# Nanobody mutations against a Dscam2 domain, step by step

The surface this binder covers is a mixed one. Part of it is strand, lined with small and greasy residues plus a histidine. The rest is loop, with acidic side chains, several glycines and a pair of neighbouring prolines. So there is something to bury, something to pair with charge, and plenty of exposed backbone to hydrogen-bond.

The target is Down syndrome cell adhesion molecule-like protein Dscam2 from Paraneoptera, and the chain used may be just one domain of it. Dscam proteins are cell-adhesion molecules best known for their part in wiring the nervous system. The binder is a nanobody. Both the structures and the binding outcomes below come from a structure prediction model; no assay measured any of them.

Target sequence: MCAGASYDSQGPTFTVEPPPRVDLTNEGGAGVECSGRGNPAPRVEWHQGGGLGGLGQGEAGAGVRTVPGVRHLLDNGSLVFPPFQAAAFRQDIHWGVYRCVLSNSVGVVVSRDVAVRAGELPKAQGDMS

Starting nanobody sequence: QVQLVESGGGSVQAGGSLRLSCAASGSTSSIFAMGWFRQAPGKEREGVAALIIELGSSYYANSVKGRFTVSLDNAKNTVYLQMNSLKPEDTALYYCAAKRSTGGNLFNPEGYDYWGQGTQVTVSA

Numbering simply counts along each chain, so it won't match the usual antibody schemes. In the starting model, the binder's Phe32 (CDR1) sat on the target's Leu74 and Val80. From CDR2, Glu54 and Leu55 reached Asp75, His72 and Leu74, while Tyr59 lay against Pro82 and Pro83. CDR3 ran along the target's Gly28, Gly31 and Glu33. That design was the first incumbent.

## 1. Leu55→Thr with Gly103→Tyr

The binder's Leu55 packed on the target's His72 and Leu74. Gly103, in CDR3, only grazed Gly31 and Glu33.

So here's the deal with the Leu55→Thr, Gly103→Tyr variant: it was predicted to bind the target far worse. The model gave no reliable placement, so the new contacts can't be read. Threonine offers less greasy surface than leucine, which may be part of it, but the two mutations can't be separated. The incumbent stayed.

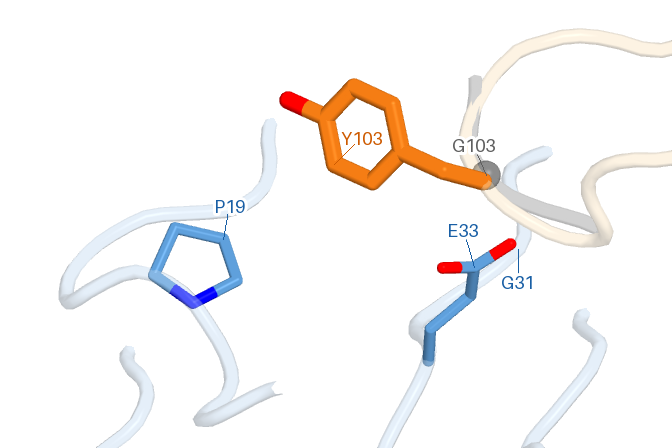
Close-up of Gly103→Tyr, with the old side chain gray, the new one orange and the target's Pro19, Gly31 and Glu33 blue. Throughout, dashed lines are the polar contacts of just the one model drawn; the discussion ignores those that don't recur across predictions.

## 2. Gly104→Asn

Gly104 in the binder's CDR3 made a backbone-to-backbone hydrogen bond with the target's Gly31.

Assessed Gly104→Asn; the binder was predicted to underperform the incumbent by a wide margin. Its pose was too uncertain to show what Asn104 touched. Glycine has no side chain, so the likely problem was the added bulk where the two backbones met. The mutation was dropped.

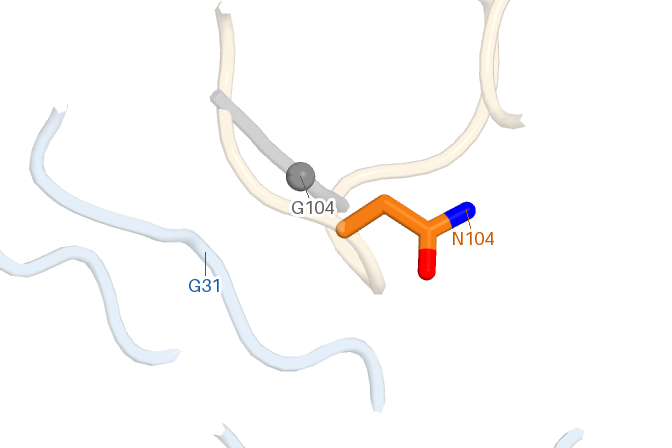
Close-up of Gly104→Asn beside the target's Gly31.

## 3. Phe107→Tyr with Asn108→Asp

Phe107 packed on the target's Glu27, while its neighbour Asn108 had no lasting contact with the target.

With Phe107→Tyr and Asn108→Asp in place, the binder appeared, in the model, to fall far short of the incumbent. Again there was no trustworthy pose. Aspartate brought a negative charge to a loop near an acidic target residue, which may have hurt, but nothing here splits the pair. Neither mutation was kept.

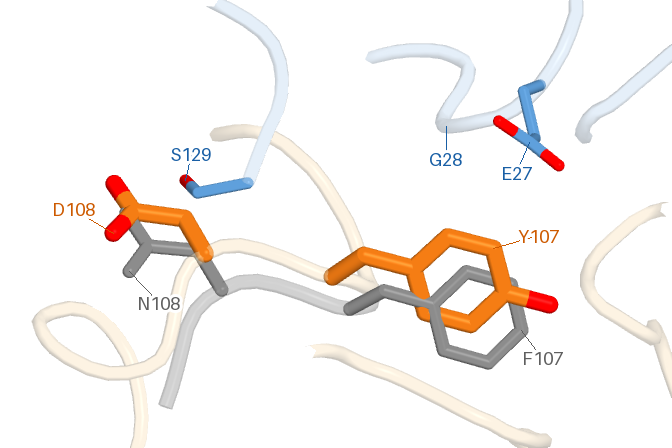
Close-up of Phe107→Tyr and Asn108→Asp, with the target's Glu27, Gly28 and Ser129.

## 4. Leu55→Ile with Asn105→Met

Leu55 still packed on the target's His72 and Leu74. Asn105 hydrogen-bonded to Thr25 and packed on Gly28.

So here's the deal with the Leu55→Ile, Asn105→Met variant: it was predicted to bind the target better. Ile55 kept His72 but let go of Leu74. Met105 gave up the hydrogen bond and packed on Leu24 and Gly28. Elsewhere, the binder's Asn62 picked up a hydrogen bond to Glu27, while Phe107 lost its packing there. The likely gain was greasy contact with Leu24, though the credit can't be divided. Both mutations were carried forward in a new incumbent.

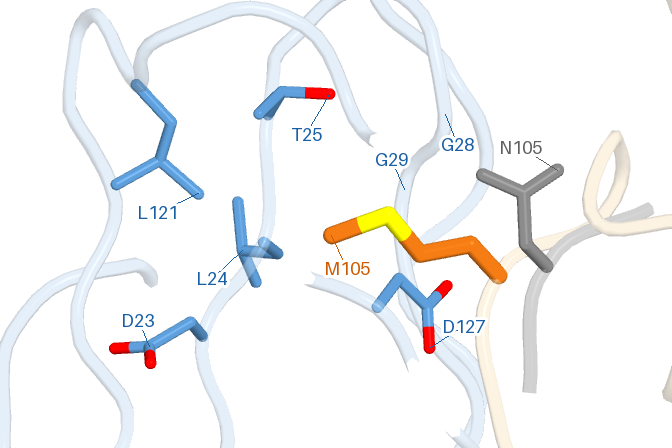
Close-up of Asn105→Met, with the target's Leu24, Thr25 and Gly28 among the residues drawn.

## 5. Glu54→Arg with Thr102→Ser

Glu54 packed on the target's Leu74 and Asp75, and its side chain hydrogen-bonded to Asp75's backbone, despite the like charge of Asp75 close by. Thr102 packed on and hydrogen-bonded to Ser78.

Assessed Glu54→Arg with Thr102→Ser; the binder was predicted to do far worse than the incumbent. No dependable contacts came out of the model. On paper, arginine should suit Asp75 better, so charge matching alone looks like a poor guide here. The two changes can't be told apart, and both were discarded.

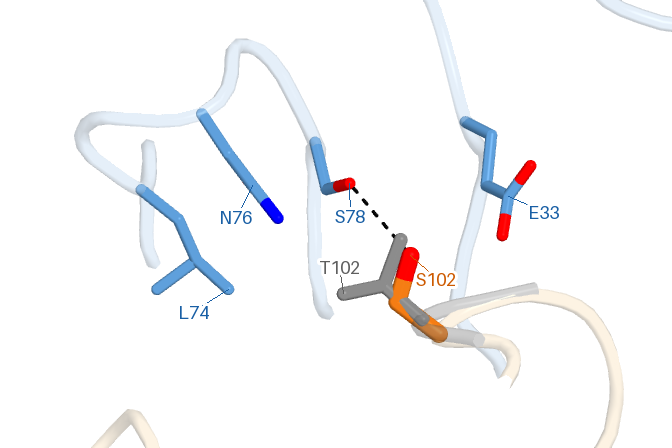
Close-up of Thr102→Ser, with the target's Glu33, Leu74, Asn76 and Ser78.

## 6. Phe32→Val

Phe32 covered the target's Leu74 and Val80 with its ring.

With Phe32→Val in place, the binder appeared to underperform the incumbent, a plain predicted loss rather than a drastic one. Val32 had no steady contact with the target, and Asn62's hydrogen bond to Glu27 went too. Valine is greasy but much smaller, so it probably couldn't fill the space the ring had occupied. Phe32 stayed.

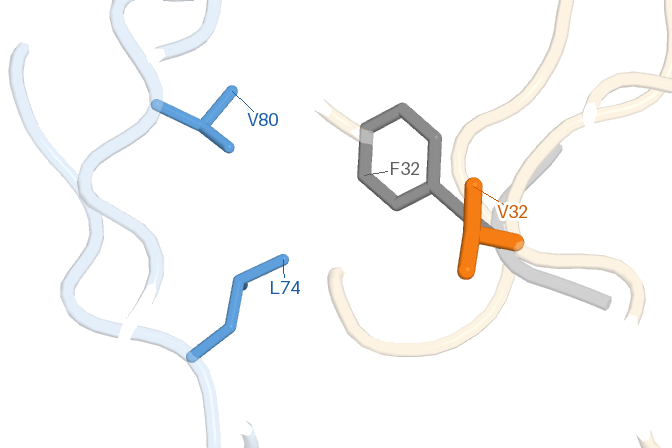
Close-up of Phe32→Val beside the target's Leu74 and Val80.

## 7. Phe32→Trp with Ile55→Tyr

Phe32 was on Leu74 and Val80 as before, and the incumbent's Ile55 packed on the target's His72.

So here's the deal with the Phe32→Trp, Ile55→Tyr variant: it was predicted to bind the target far worse. The model couldn't settle on a pose. Both new side chains are larger than the ones they replaced, so crowding is a reasonable guess, though which one mattered is unknown. The incumbent was unchanged.

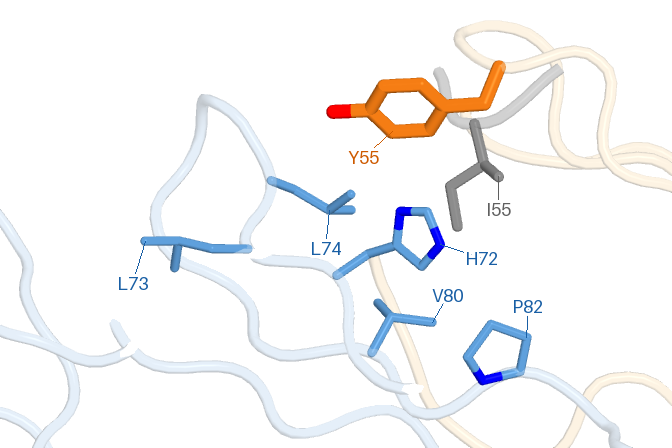
Close-up of Ile55→Tyr, the variant laid onto the earlier design's pose, with the target's His72, Leu74 and Val80 among the residues drawn.

## 8. Tyr59→His with Met105→Leu

Tyr59 lay against the target's Pro82 and Pro83. Met105 packed on Leu24 and Gly28.

Assessed Tyr59→His with Met105→Leu; the binder was predicted to trail the incumbent by a large margin. With no confident placement, the contacts don't explain why. Histidine is smaller and more polar than tyrosine, which may suit two prolines less well, but the leucine could equally be involved. Both mutations were left behind.

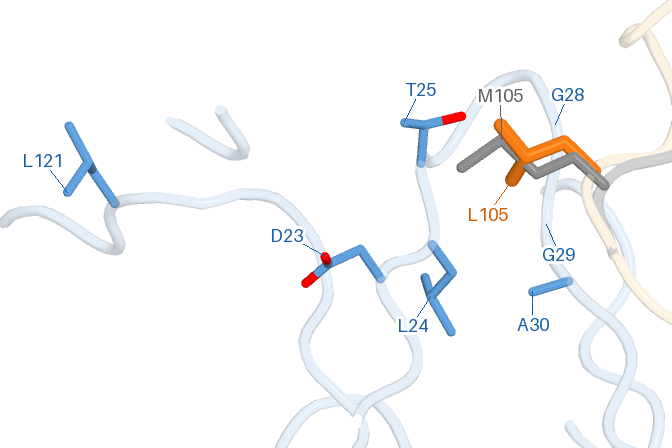
Close-up of Met105→Leu, with the target's Leu24, Thr25 and Gly28 among the residues drawn.

## 9. Phe32→Ile with Leu106→His

Phe32 held its place on Leu74 and Val80. Leu106 made a backbone-to-backbone hydrogen bond with the target's Gly28 and packed on Pro83.

With Phe32→Ile and Leu106→His in place, the binder appeared to underperform the incumbent badly, by the model's reckoning. The pose was unreliable. One mutation removed a ring and the other put a polar side chain where a greasy one had been, so both plausibly cost buried contact. Their shares can't be assigned, and neither was kept.

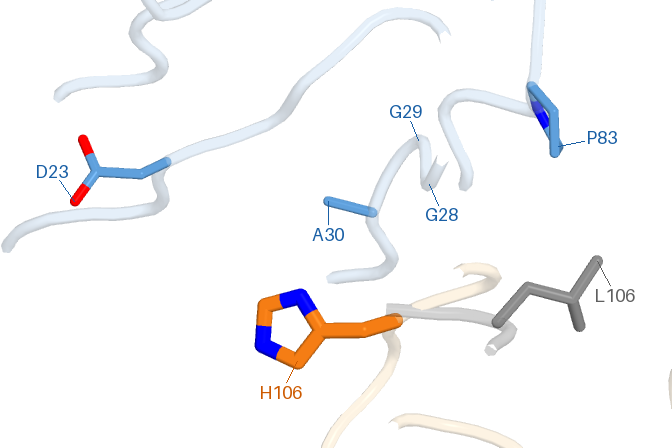
Close-up of Leu106→His, with the target's Gly28 and Pro83 among the residues drawn.

## 10. Glu54→Asn

Here Glu54 changed on its own. It was still packing on Leu74 and Asp75 and hydrogen-bonding to Asp75's backbone.

So here's the deal with the Glu54→Asn variant: it was predicted to bind the target far worse. This time a contact could be read: Asn54 still packed on Leu74, but everything involving Asp75 was gone. Asparagine is shorter, so it probably couldn't reach that backbone. Removing the like charge near Asp75 evidently didn't make up for it in the model. Glu54 stayed.

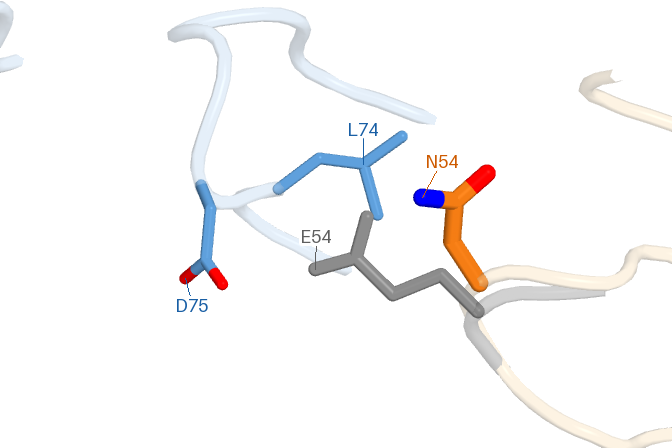
Close-up of Glu54→Asn beside the target's Leu74 and Asp75.

## 11. Gly104→Phe with Leu106→Ile

Gly104 still shared its backbone hydrogen bond with the target's Gly31, and Leu106 had its own with Gly28, plus packing on Pro83.

Assessed Gly104→Phe with Leu106→Ile; the binder was predicted to fall far behind the incumbent. No contacts could be trusted. A large ring at a glycine position fits the bulk problem suspected in step 2, but Ile106 changed as well, so that remains a guess. The incumbent stood.

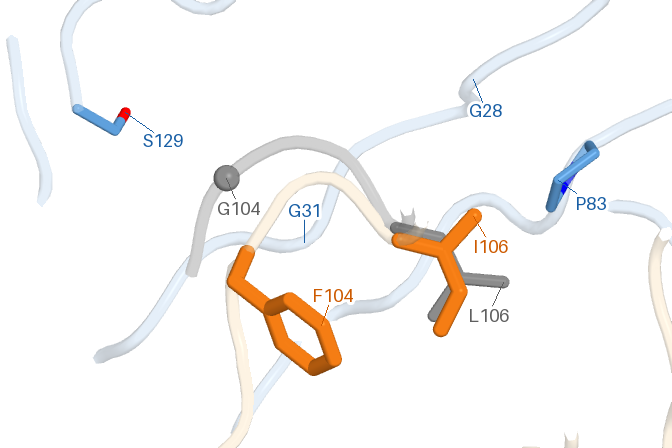
Close-up of Gly104→Phe and Leu106→Ile, the variant laid onto the earlier design's pose, with the target's Gly28, Gly31, Pro83 and Ser129.

## 12. Glu54→Asp with Leu106→Met

Glu54 had the Asp75 contacts described above, and Leu106 those with Gly28 and Pro83.

With Glu54→Asp and Leu106→Met in place, the binder appeared to lose heavily to the incumbent, again as a prediction. The pose was not dependable. Aspartate keeps the charge but is one carbon shorter, so reach may again have been the trouble. Met106 could also be responsible, and the pair was rejected.

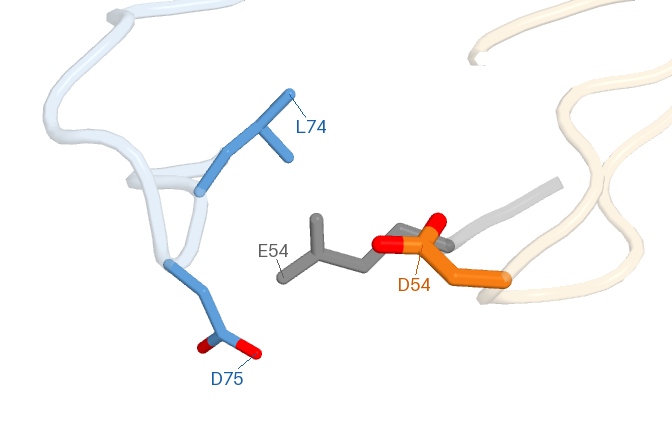
Close-up of Glu54→Asp, the variant laid onto the earlier design's pose, with the target's Leu74 and Asp75.

## 13. Ile55→Leu with Gly103→Lys

Ile55 packed on the target's His72. Gly103 made only fleeting contact with Gly31, Val32 and Glu33.

So here's the deal with the Ile55→Leu, Gly103→Lys variant: it was predicted to bind the target about the same. Leu55 packed on His72 just as isoleucine had, and Lys103 packed on Glu33. Opposite charges should suit each other, yet the model showed no salt bridge, which may be why the new contact brought no visible gain. The incumbent kept Ile55 and Gly103.

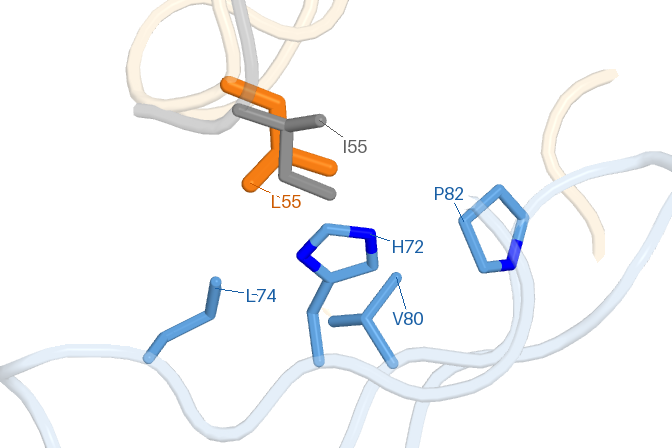
Close-up of Ile55→Leu, with the target's His72, Leu74, Val80 and Pro82.

## 14. Gly103→Arg

The same Gly103, still only skimming Gly31, Val32 and Glu33, was changed alone.

Assessed Gly103→Arg; the binder was predicted to outperform the incumbent. Arg103 packed on the target's Glu33 and formed a salt bridge with it, while Asn62 lost its hydrogen bond to Glu27. The likely reason is simple charge pairing, at a spot where glycine had offered no side chain at all. Arg103 was carried forward in the new incumbent.

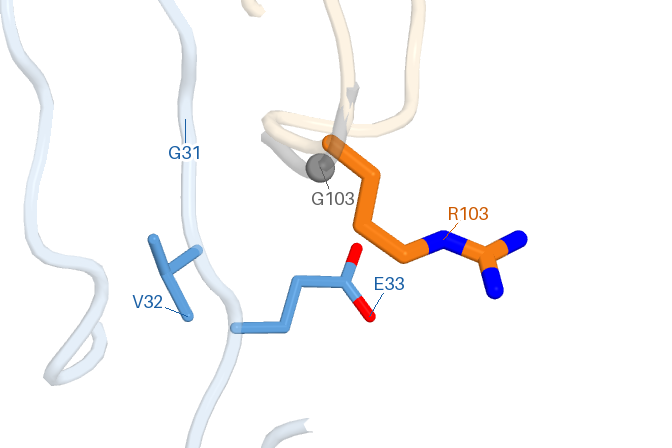
Close-up of Gly103→Arg, with the target's Gly31, Val32 and Glu33.

## 15. Tyr59→Trp

Tyr59 was packed against the target's Pro82 and Pro83.

With Tyr59→Trp in place, the binder appeared, in the model, to underperform the incumbent by a long way. There was no confident pose to inspect. Tryptophan is also aromatic but bulkier, so the space beside the prolines may be too tight for it. Tyr59 stayed.

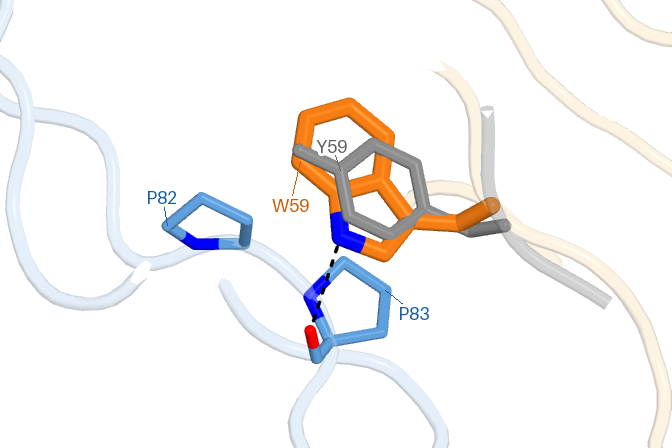
Close-up of Tyr59→Trp beside the target's Pro82 and Pro83.

## 16. Leu106→Ile

Leu106, with its backbone hydrogen bond to Gly28 and its packing on Pro83, was now changed by itself.

So here's the deal with the Leu106→Ile variant: it was predicted to bind the target far worse. The model lost its grip on the pose. Size and greasiness barely change in this swap, so shape is the likelier suspect: isoleucine branches right next to the backbone. It also shows that this mutation could have been enough to sink the pair in step 11. Leu106 was retained.

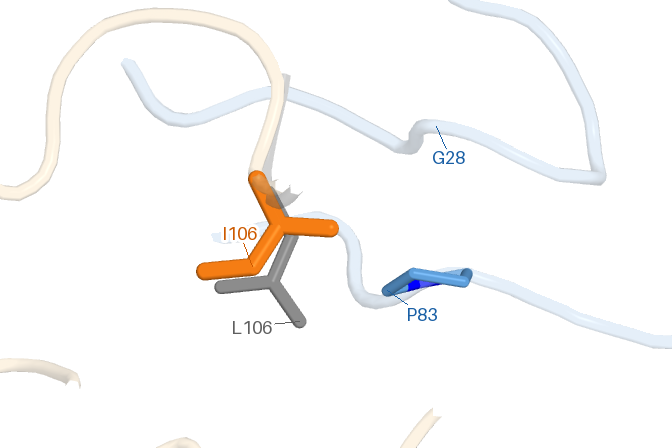
Close-up of Leu106→Ile beside the target's Gly28 and Pro83.

## 17. Phe32→Leu

Phe32 was again the residue on Leu74 and Val80.

Assessed Phe32→Leu; the binder was predicted to do far worse than the incumbent. Leu32 made only marginal contact with the target's Asn76. Thr102 gained a backbone-to-backbone hydrogen bond with Gly31 and packed on Val80, but that didn't rescue the prediction. Leucine is greasy yet lacks the flat ring, which is probably what this spot needs. Phe32 survived once more.

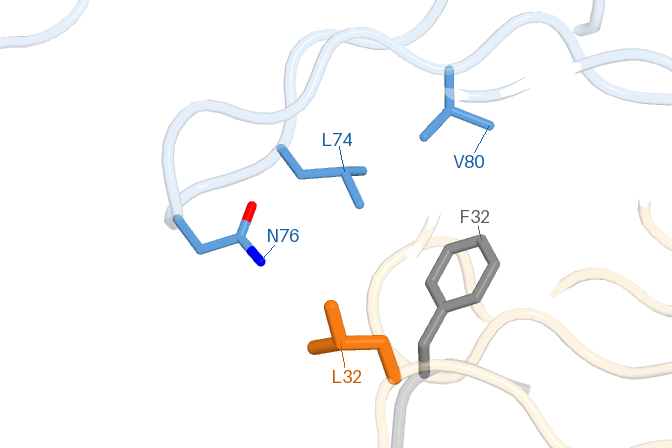
Close-up of Phe32→Leu, with the target's Leu74, Asn76 and Val80.

## 18. Thr102→Val with Met105→His

Thr102 packed on and hydrogen-bonded to the target's Ser78. Met105 packed on Leu24, Thr25 and Gly28.

With Thr102→Val and Met105→His in place, the binder appeared to outbind the incumbent, as a prediction. Val102 packed on Gly31, Val32, Ser78 and Val80, and took over the backbone hydrogen bond with Gly31 that Gly104 had been making. His105 packed on Gly28 and hydrogen-bonded to its backbone through the side chain. Greasier contact from valine and a new polar contact from histidine both look helpful, but they arrived together. Both were kept.

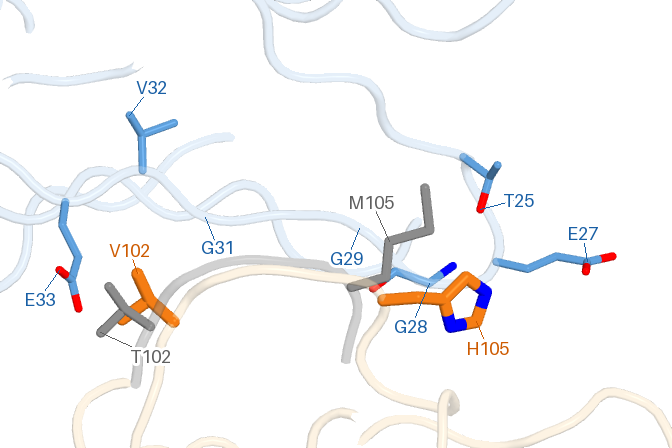
Close-up of Thr102→Val and Met105→His, with the target's Gly28, Gly31, Val32 and Glu33 among the residues drawn.

## The design that came out on top

The step 18 variant was the overall best. It differs from the start by Leu55→Ile, Thr102→Val, Gly103→Arg and Asn105→His, and it is predicted to bind far better than the starting design, with a confidently modelled interface.

Final nanobody sequence: QVQLVESGGGSVQAGGSLRLSCAASGSTSSIFAMGWFRQAPGKEREGVAALIIEIGSSYYANSVKGRFTVSLDNAKNTVYLQMNSLKPEDTALYYCAAKRSVRGHLFNPEGYDYWGQGTQVTVSA

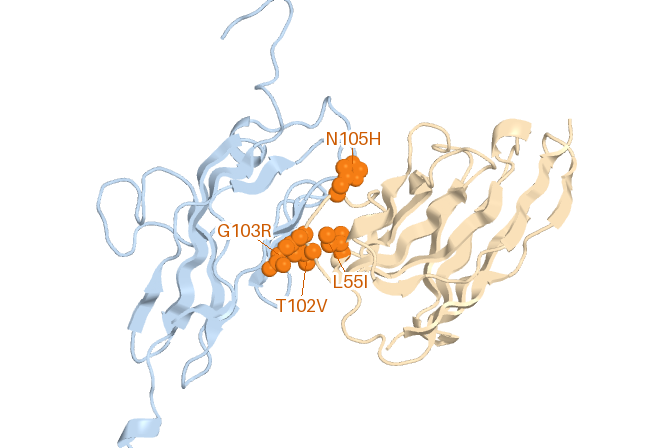
The whole final complex, with the target pale blue, the binder pale orange and the side chains that differ from the start shown as orange spheres.

## What this target wants from a binder

The predictions favor a phenylalanine at binder position 32, over the target's Leu74 and Val80. Valine and leucine each lost on their own, so greasiness without a ring wasn't enough. Tryptophan was tried only alongside another change and remains an open question.

At 54, they favor glutamate, long enough to reach Asp75's backbone. Asparagine failed alone; aspartate and arginine failed in pairs. Don't swap it out just because Asp75 is also acidic.

Position 55 wants a mid-sized greasy side chain against His72. Isoleucine and leucine both appeared workable, though never compared in isolation. Position 59 wants tyrosine against Pro82 and Pro83, and tryptophan is best avoided.

In CDR3, the clearest gain was arginine at 103, paired with the target's Glu33. Glycine at 104 and leucine at 106 look worth protecting, since even asparagine at the first and isoleucine at the second were heavily penalized. Valine at 102 and histidine at 105 were favored together, with their separate contributions unknown. Changes at 107 and 108 were tried only as a pair, so the large predicted loss there calls for caution rather than a firm rule.

Overall, the predictions favor filling the greasy strand patch, meeting Glu33 with positive charge, and leaving alone the CDR3 residues that run backbone to backbone with the target.